Researcher: The target is a DUF3077 domain-containing protein.

Target sequence: MFEKRSQPPSTFEVAATMAAIESLHGTLSMARALVVTGRAIDLAGLDREAARLCAAVACLPGDSGRALLDPLQTLTREVDLLTGCMPRP

Starting nanobody, numbered sequentially along the chain: EVQLVESGGGLVQAGGFLRLSCELRGSPFVLYTMAWFRQAPGKEREFVAGMDSSGRTTEFVKGRFTISRDNAKSTVYLQMSSLKPEDTAIYFCARALKGLSVKRYSELAYWGRGTQVTVSS

Predicted structure:
């Protein structure tokens, strides 16, 4: 049943995905601020959440996922920074 | 701070072998897909092999090249055997987001500087 899905509101899907990326980024930024002050933070499941976001981007129609490049690059930078600040396992 | 450090390239005779290494520094290696690409003079960069964080592999060069990873060393390897002059190229290591095509989303990939492989007859 695919004939009516050719015209989804791509602006809505992109906005929802962007909001999810920004939400995760904010969570990680807050976590990094706490880690820098010496607080312990548990990031279990980060890999699953990142994979879910990437899958959502991959499923966006046409070139609409390219609007998310800058948010994704910003999120990835935050992941790298946070991991660098955390104690080793 | 993120760095990809490639090594293992060089000059080798046809039929020989090489093992390329690429270490990811400053980034959580286990969260990413690691891949090898190559670019011969006058040609477009092409995918060689990739391995995601779960160990699943995708290979484009049939049977002669094997990708592996060592999570403890944050290093991905490309074992190259039965080398032919047509394998002569600069080989690039890339770090990519899991599930996103490097070809479609190349701006999200982080690229190494490349290591030259030259196969003489």
């Amino acid at each position: 049943m695919f004939e009516k899905r050719s015209q989804p509101p791509s602006t809505f899907e992109v906005a929802a995905t962007m909001a999810a990326i920004e939400s995760l980024h904010g969570t990680l930024s807050m976590a990094r601020a706490l880690v820098v002050t010496g607080r312990a933070i548990d990031l279990a499941g980060l890999d699953r959440e990142a994979a879910r976001l990437c899958a959502a981007v991959a499923c966006l129609p046409g070139d609409s996922g390219r609007a998310l490049l800058d948010p994704l690059q910003t999120l990835t930078r935050e992941v790298d920074l946070l991991t660098g600040c955390m104690p080793r396992p | 701070e993120v760095q990809l450090v490639e090594s293992g390239g060089g000059l080798v005779q046809a039929g020989g072998f090489l093992r390329l290494s690429c270490e990811l520094r400053g980034s959580p290696f286990v969260l990413y897909t690691m891949a090898w690409f190559r670019q011969a003079p006058g040609k477009e960069r092409e995918f060689v092999a990739g391995m995601d964080s779960s160990g699943r592999t995708t290979e484009f060069v049939k049977g002669r090249f094997t990708i592996s990873r060592d999570n403890a060393k944050s290093t991905v390897y490309l074992q190259m055997s039965s080398l032919k002059p047509e394998d002569t190229a600069i080989y690039f290591c890339a770090r990519a987001l899991k599930g996103l095509s490097v070809k479609r989303y190349s701006e999200l990939a982080y690229w190494g500087r490349g290591t030259q492989v030259t196969v003489s007859s």

Modeller: All structures and binding outcomes here are computer predictions, not measurements.

Researcher: Does binding rise with glutamate in place of Leu100 and phenylalanine in place of Tyr105, both in the binder's CDR3?

Modeller: No, predicted binding falls sharply. Leu100 originally rests against the target's Cys54, Val57 and Ala58, and Tyr105 against Val57. The variant has no reliable placement. A charge on that nonpolar patch is plausibly costly, but either mutation could be responsible.

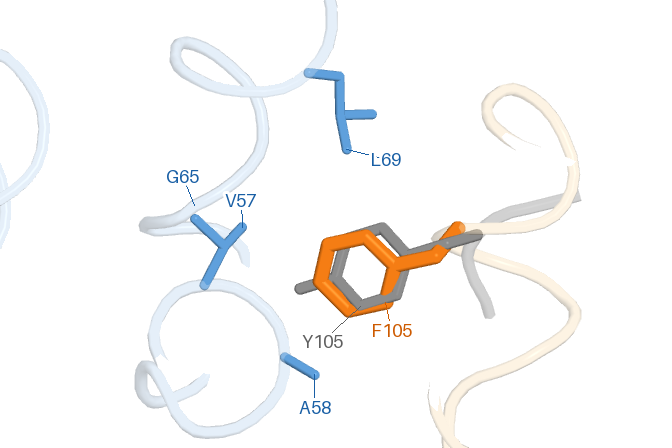
Phenylalanine at binder position 105 near the target's Val57 and Leu69, with the old side chain gray, the new one orange and target residues blue. Here and below, any dashes link polar atoms that lie close in one sampled model; the text follows the consensus of the predictions, so the two can differ.

Researcher: Is affinity likely to be gained or lost with glutamate in place of Tyr105 alone?

Modeller: Likely lost, by a wide margin, and the model cannot settle on a pose. In this arrangement, glutamate is probably a poor substitute for the ring lying against the target's Val57.

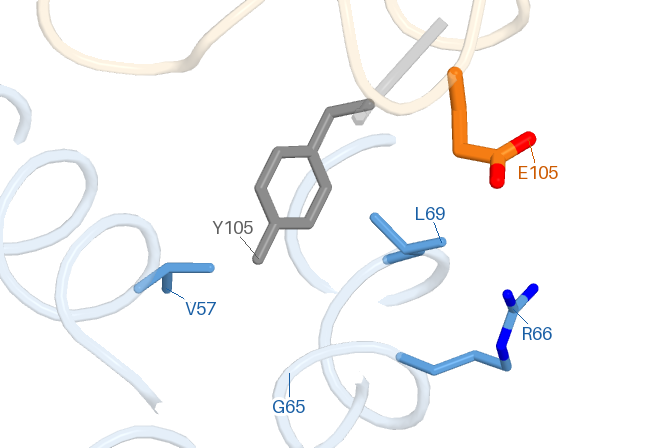
Glutamate replacing Tyr105, with the target's Val57, Arg66 and Leu69.

Researcher: Is lysine in place of Gly26 in CDR1, with phenylalanine in place of Tyr105, harmful or helpful?

Modeller: Harmful, the prediction says. Gly26 only grazes the target's Asp80, while phenylalanine keeps the ring that meets Val57 but lacks the hydroxyl. The docking turns uncertain, and this pair alone cannot show why.

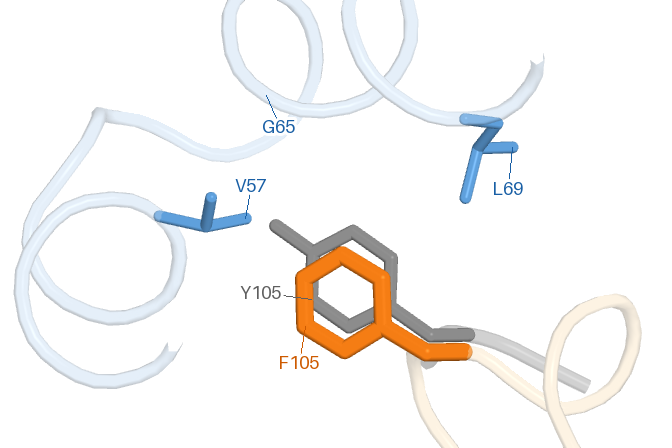
Phenylalanine replacing Tyr105, with the target's Val57, Gly65 and Leu69.

Researcher: How would you rate phenylalanine in place of Glu107 in CDR3?

Modeller: Very harmful to predicted binding. Glu107 forms a salt bridge with the target's Arg66, touches Leu69 and hydrogen-bonds through its backbone to Gln73. No dependable pose remains, perhaps because a ring cannot supply the charge pairing.

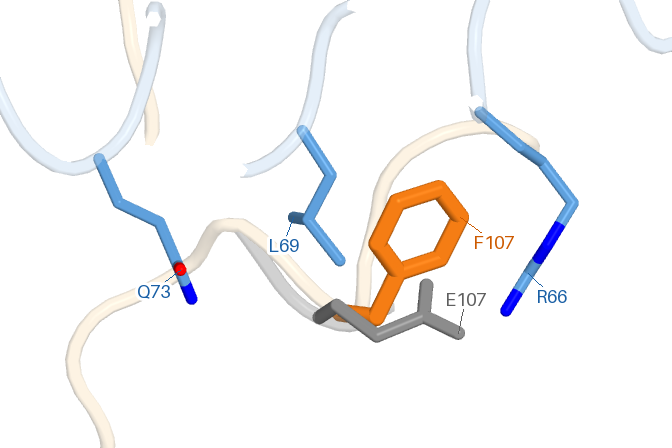
Phenylalanine replacing Glu107, with the target's Arg66, Leu69 and Gln73.

Researcher: How do you classify glycine in place of Ser27 in CDR1, with phenylalanine in place of Tyr105?

Modeller: Affinity-reducing in the model, with the placement left unclear. Glycine removes the side chain of a residue that hydrogen-bonds to the target's Asp80, though the altered ring beside Val57 could also be to blame.

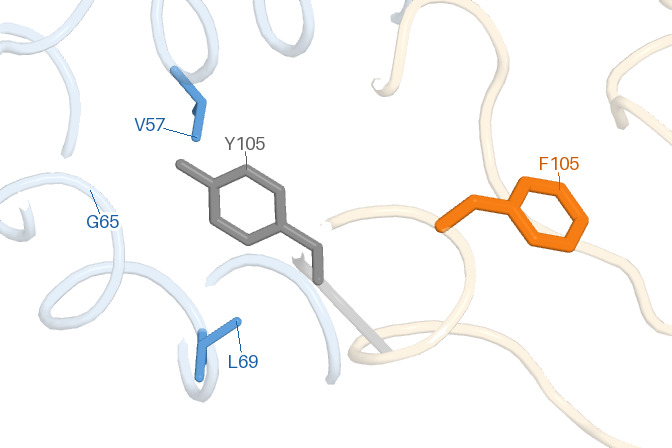
Phenylalanine replacing Tyr105, overlaid on the earlier pose, with the target's Val57 and Leu69.

Researcher: Does arginine in place of Ser27, with glutamine in place of Glu107, help or hurt?

Modeller: It is predicted to hurt badly, leaving no trustworthy pose. Arginine is far bulkier than the serine bonded to the target's Asp80, and neutral glutamine cannot keep the salt bridge to Arg66. Either could matter.

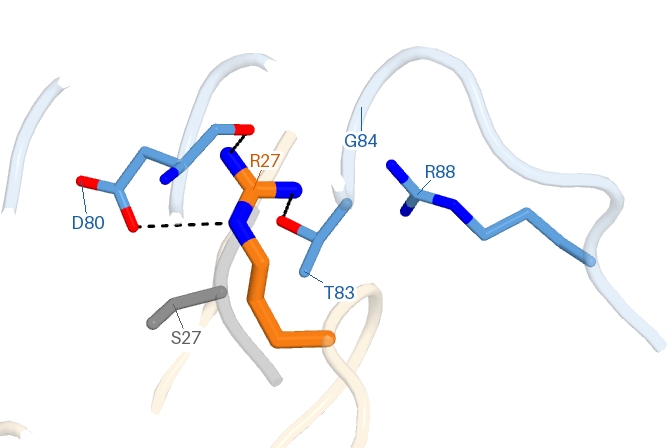
Arginine replacing Ser27, with the target's Asp80, Thr83 and Arg88.

Researcher: Does binding rise with phenylalanine in place of both Tyr32 in CDR1 and Leu100, plus isoleucine in place of Tyr105?

Modeller: No, computed binding drops steeply, and the pose is unresolved. Tyr32 contacts the target's Thr76 and hydrogen-bonds to Asp80, while the other two cover the patch around Val57. The replacements are all hydrophobic, so shape may matter as well as greasiness, but their effects are entangled.

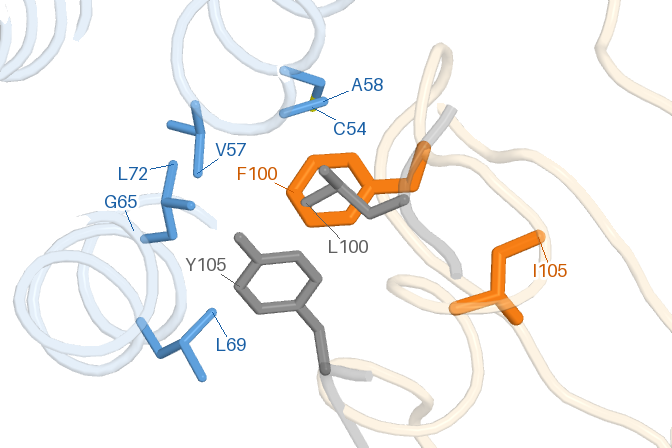
Phenylalanine at 100 and isoleucine at 105, with the target's Cys54, Val57 and Ala58.

Researcher: Is affinity likely to be gained or lost with lysine in place of Gly26 alone?

Modeller: Likely neither; predicted affinity holds. Like glycine, lysine merely brushes the target's Asp80, forming no salt bridge. That points to Phe105 as the likelier problem in their earlier pairing.

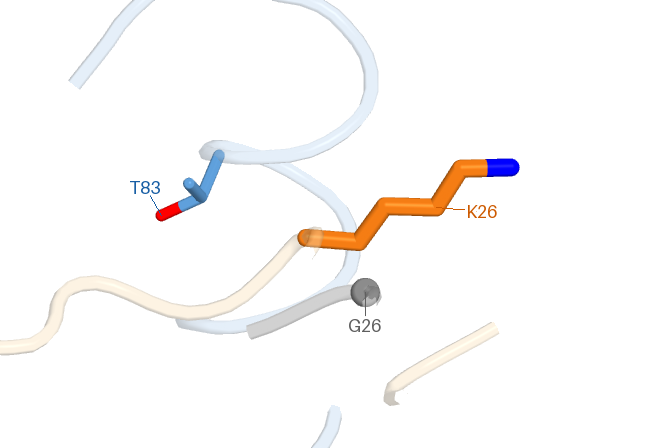
Lysine replacing Gly26, with the target's Thr83.

Researcher: Is phenylalanine in place of Tyr32, by itself, harmful or helpful?

Modeller: Helpful in the model, making this the best design so far. The ring stays against the target's Thr76 and gives up its hydrogen bond to Asp80. The binder's Ser27 and Arg95 already engage that aspartate, so the hydroxyl may be dispensable, though the contacts don't explain the gain.

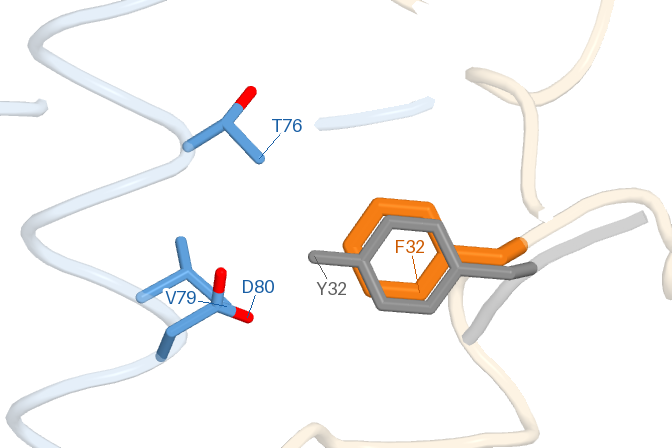
Phenylalanine replacing Tyr32, with the target's Thr76, Val79 and Asp80.

Researcher: With Phe32 kept, how would you rate alanine in place of Gly99 and tyrosine in place of Leu108, both in CDR3?

Modeller: Strongly harmful, by prediction. Gly99 skims the target's Ala58, and Leu108 sits against Leu69, Leu72 and Gln73. Both replacements add bulk, so crowding might explain why no convincing pose emerges.

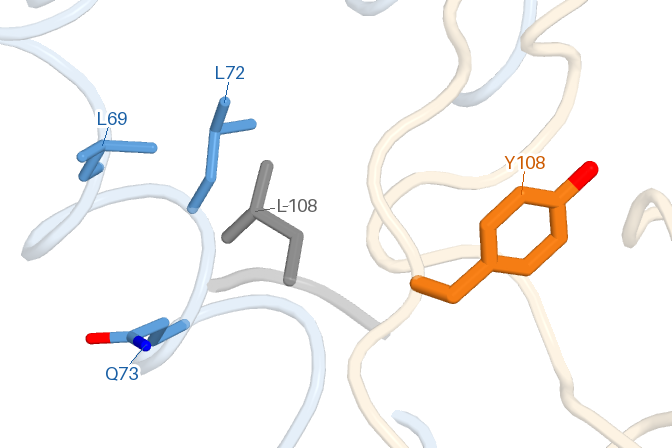
Tyrosine replacing Leu108, overlaid on the earlier pose, with the target's Leu69, Leu72 and Gln73.

Researcher: How do you classify glycine in place of Ala96 with proline in place of Lys98, both in CDR3?

Modeller: Strongly affinity-enhancing in the prediction, so it becomes the best design so far. Lys98 hardly reaches the target's Asp47 and Cys54, whereas Pro98 nestles against Leu72. Position 96 has no lasting contact either way. The binder shifts: its Leu31 leaves the target's Leu46 and Asp47 for Ala50, Cys54 and Val79, and its Pro28 leaves Thr83. Flexible glycine and rigid proline may together reshape the loop for a better hydrophobic fit.

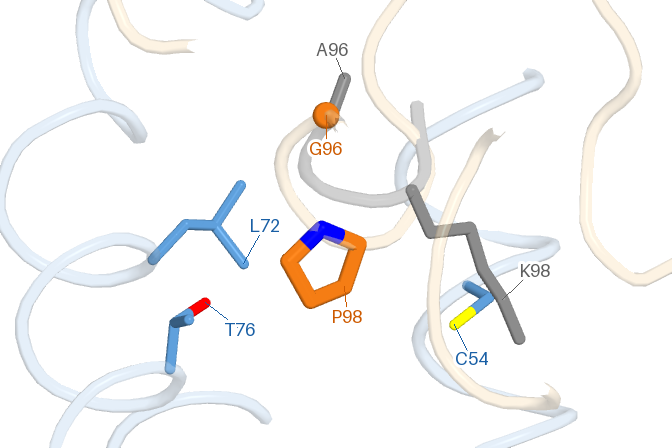
Gly96 and Pro98, with the old binder overlaid on the new pose, and the target's Cys54, Leu72 and Thr76.

Researcher: Building on that, does leucine in place of Pro98, with glutamate in place of Tyr105, help or hurt?

Modeller: It hurts predicted binding greatly. Leu98 trades the target's Leu72 for Cys54 and a backbone hydrogen bond to Thr76. Tyr105, in the shifted pose, lies against Arg66 and Leu69 and hydrogen-bonds to Arg66's backbone; glutamate keeps only Leu69. The binder's Leu31 loses Cys54 and Val79, and its Leu97 moves from Leu72 to Thr76. Losing proline's constraint could contribute, but it isn't isolated.

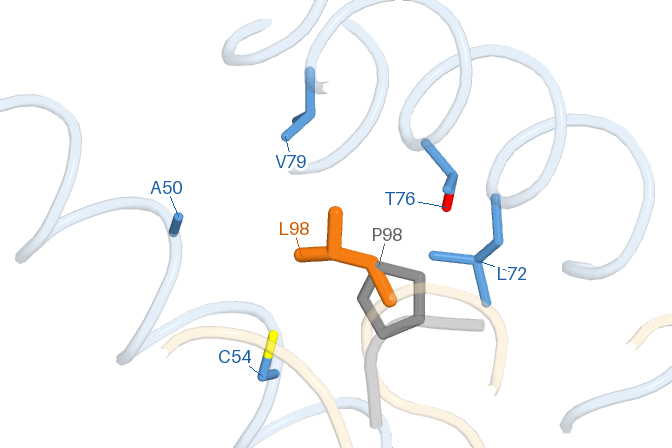
Leucine replacing Pro98, with the target's Cys54, Leu72 and Thr76.

Researcher: Does binding rise with isoleucine in place of Leu97 in CDR3?

Modeller: No, modelled binding falls a long way. Isoleucine still meets the target's Leu72 and Gln73, but the binder's Pro98 loses Leu72 and its Tyr105 loses Arg66. Branching closer to the backbone probably disturbs the surrounding loop.

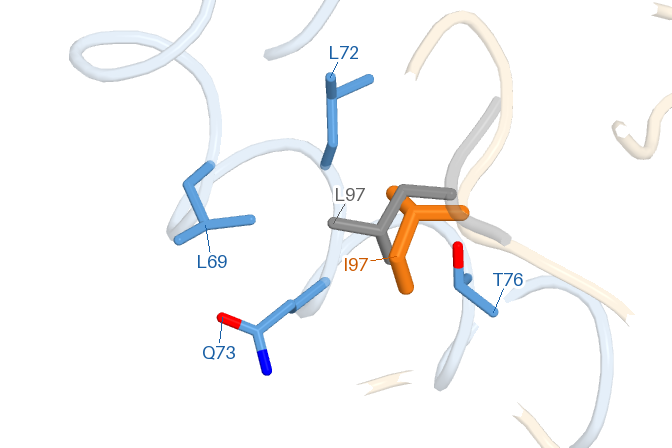
Isoleucine replacing Leu97, with the target's Leu72 and Gln73.

Researcher: Is affinity likely to be gained or lost with glutamate in place of Gly99 and arginine in place of Tyr105?

Modeller: Likely lost, heavily, with no credible docking. Gly99 lies just off the target's nonpolar Cys54, Val57 and Ala58, an awkward place for a charge. Arginine also puts a positive charge where tyrosine meets Arg66. Either could be responsible.

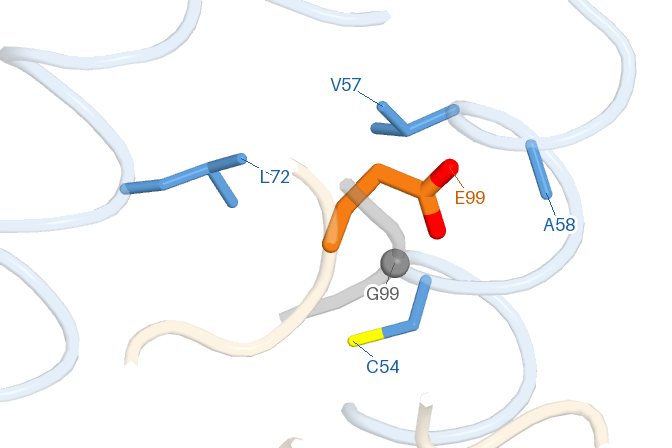
Glutamate replacing Gly99, with the target's Cys54, Val57 and Ala58.

Researcher: Are glutamate in place of Tyr105, valine in place of Leu108 and asparagine in place of Tyr110, all in CDR3, harmful or helpful?

Modeller: Helpful together, the model predicts, giving the best design so far. Position 105 releases the target's Arg66 and Leu69, position 108 releases Leu69 and Gln73, and 110 still has no stable contact. The binder's Leu100 gains Gly65, while its Arg104 nears the like-charged Arg66. These contacts don't account for the gain, but Glu105's effect evidently depends on its surroundings.

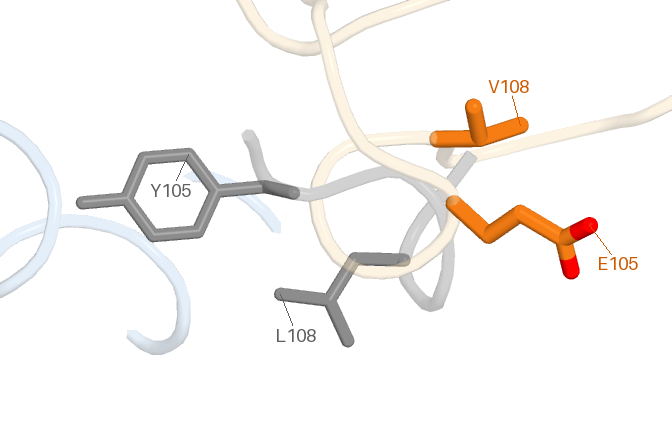
Glu105 and Val108, with the old binder overlaid on the new pose and no target residue close enough to draw.

Researcher: With those three kept, how would you rate asparagine in place of Ser27 and threonine in place of Gly99?

Modeller: Very harmful, most likely. Position 27 loses its hydrogen bond to the target's Asp80 and only grazes Leu43, Asp47, Val79 and Thr83. Thr99 lightly touches Val57 and Leu72. The pose moves: the binder's Phe32 gains Val79, but its Leu31 loses Cys54 and Val79, and its Leu100 loses Val57. Either position may need to stay small.

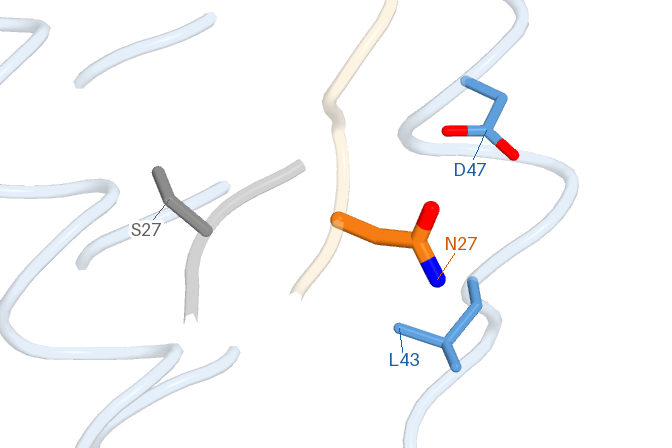
Asparagine replacing Ser27, with the old binder overlaid on the new pose, and the target's Leu43 and Asp47.

Researcher: How do you classify arginine in place of Lys103 with aspartate in place of Ser106, both in CDR3?

Modeller: Affinity-enhancing, as modelled, and both are kept. Lys103 has no persistent partner, but Arg103 forms a salt bridge with the target's Asp63. Ser106 scarcely touches Leu69, whereas Asp106 pairs with Arg66, which the binder's Arg104 now also leans against. Complementary charges probably explain the gain, though the credit is shared.

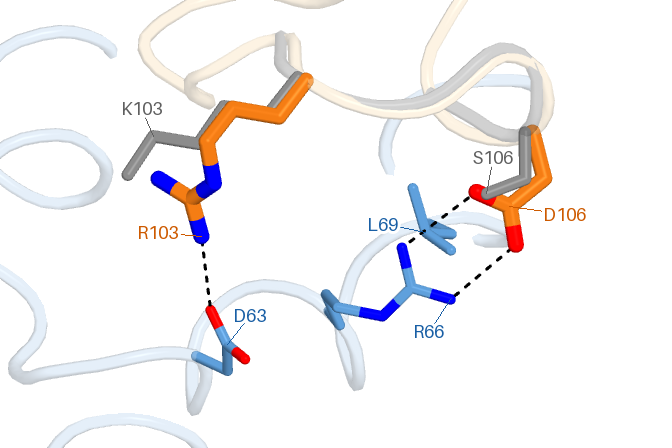
Arg103 and Asp106, with the target's Asp63, Arg66 and Leu69.

Researcher: Which design is best overall?

Modeller: That last one, with a confidently modelled interface and predicted binding far better than the start. It carries Phe32, Gly96, Pro98, Arg103, Glu105, Asp106, Val108 and Asn110.

Final sequence: EVQLVESGGGLVQAGGFLRLSCELRGSPFVLFTMAWFRQAPGKEREFVAGMDSSGRTTEFVKGRFTISRDNAKSTVYLQMSSLKPEDTAIYFCARGLPGLSVRREDEVANWGRGTQVTVSS

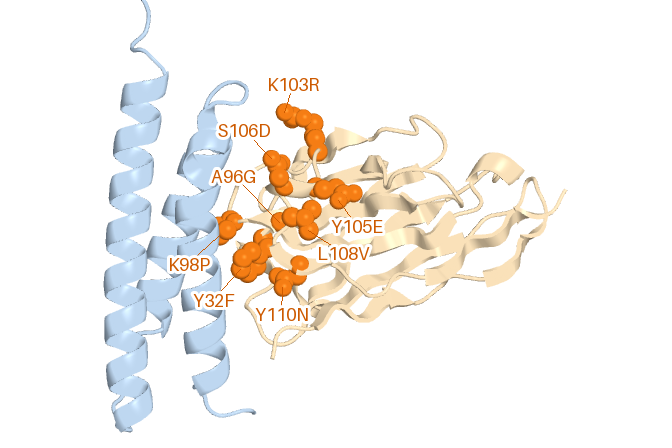
The final complex, with the target pale blue, the binder pale orange and side chains that differ from the start as orange spheres.

Researcher: What does this target want from a binder?

Modeller: The predictions favor a hydrophobic center flanked by polar partners. The binder's Leu97, Pro98 and Leu100 gather around the target's Leu72, with the leucines also reaching Leu69. Its Leu31 covers Ala50, Cys54 and Val79, and its Phe32 covers Thr76. On one flank, the target's Asp80 takes a hydrogen bond from Ser27 and a salt bridge from Arg95. On the other, its Asp63 pairs with Arg103 and Arg104, and its Arg66 with Asp106 and Glu107.

The predictions disfavor isoleucine at binder position 97 and losing the acid at 107. Replacing Ser27, Gly99 or Leu100 also looks risky, though those mutations only appear in combinations. Position 105 is best judged together with the rest of its loop.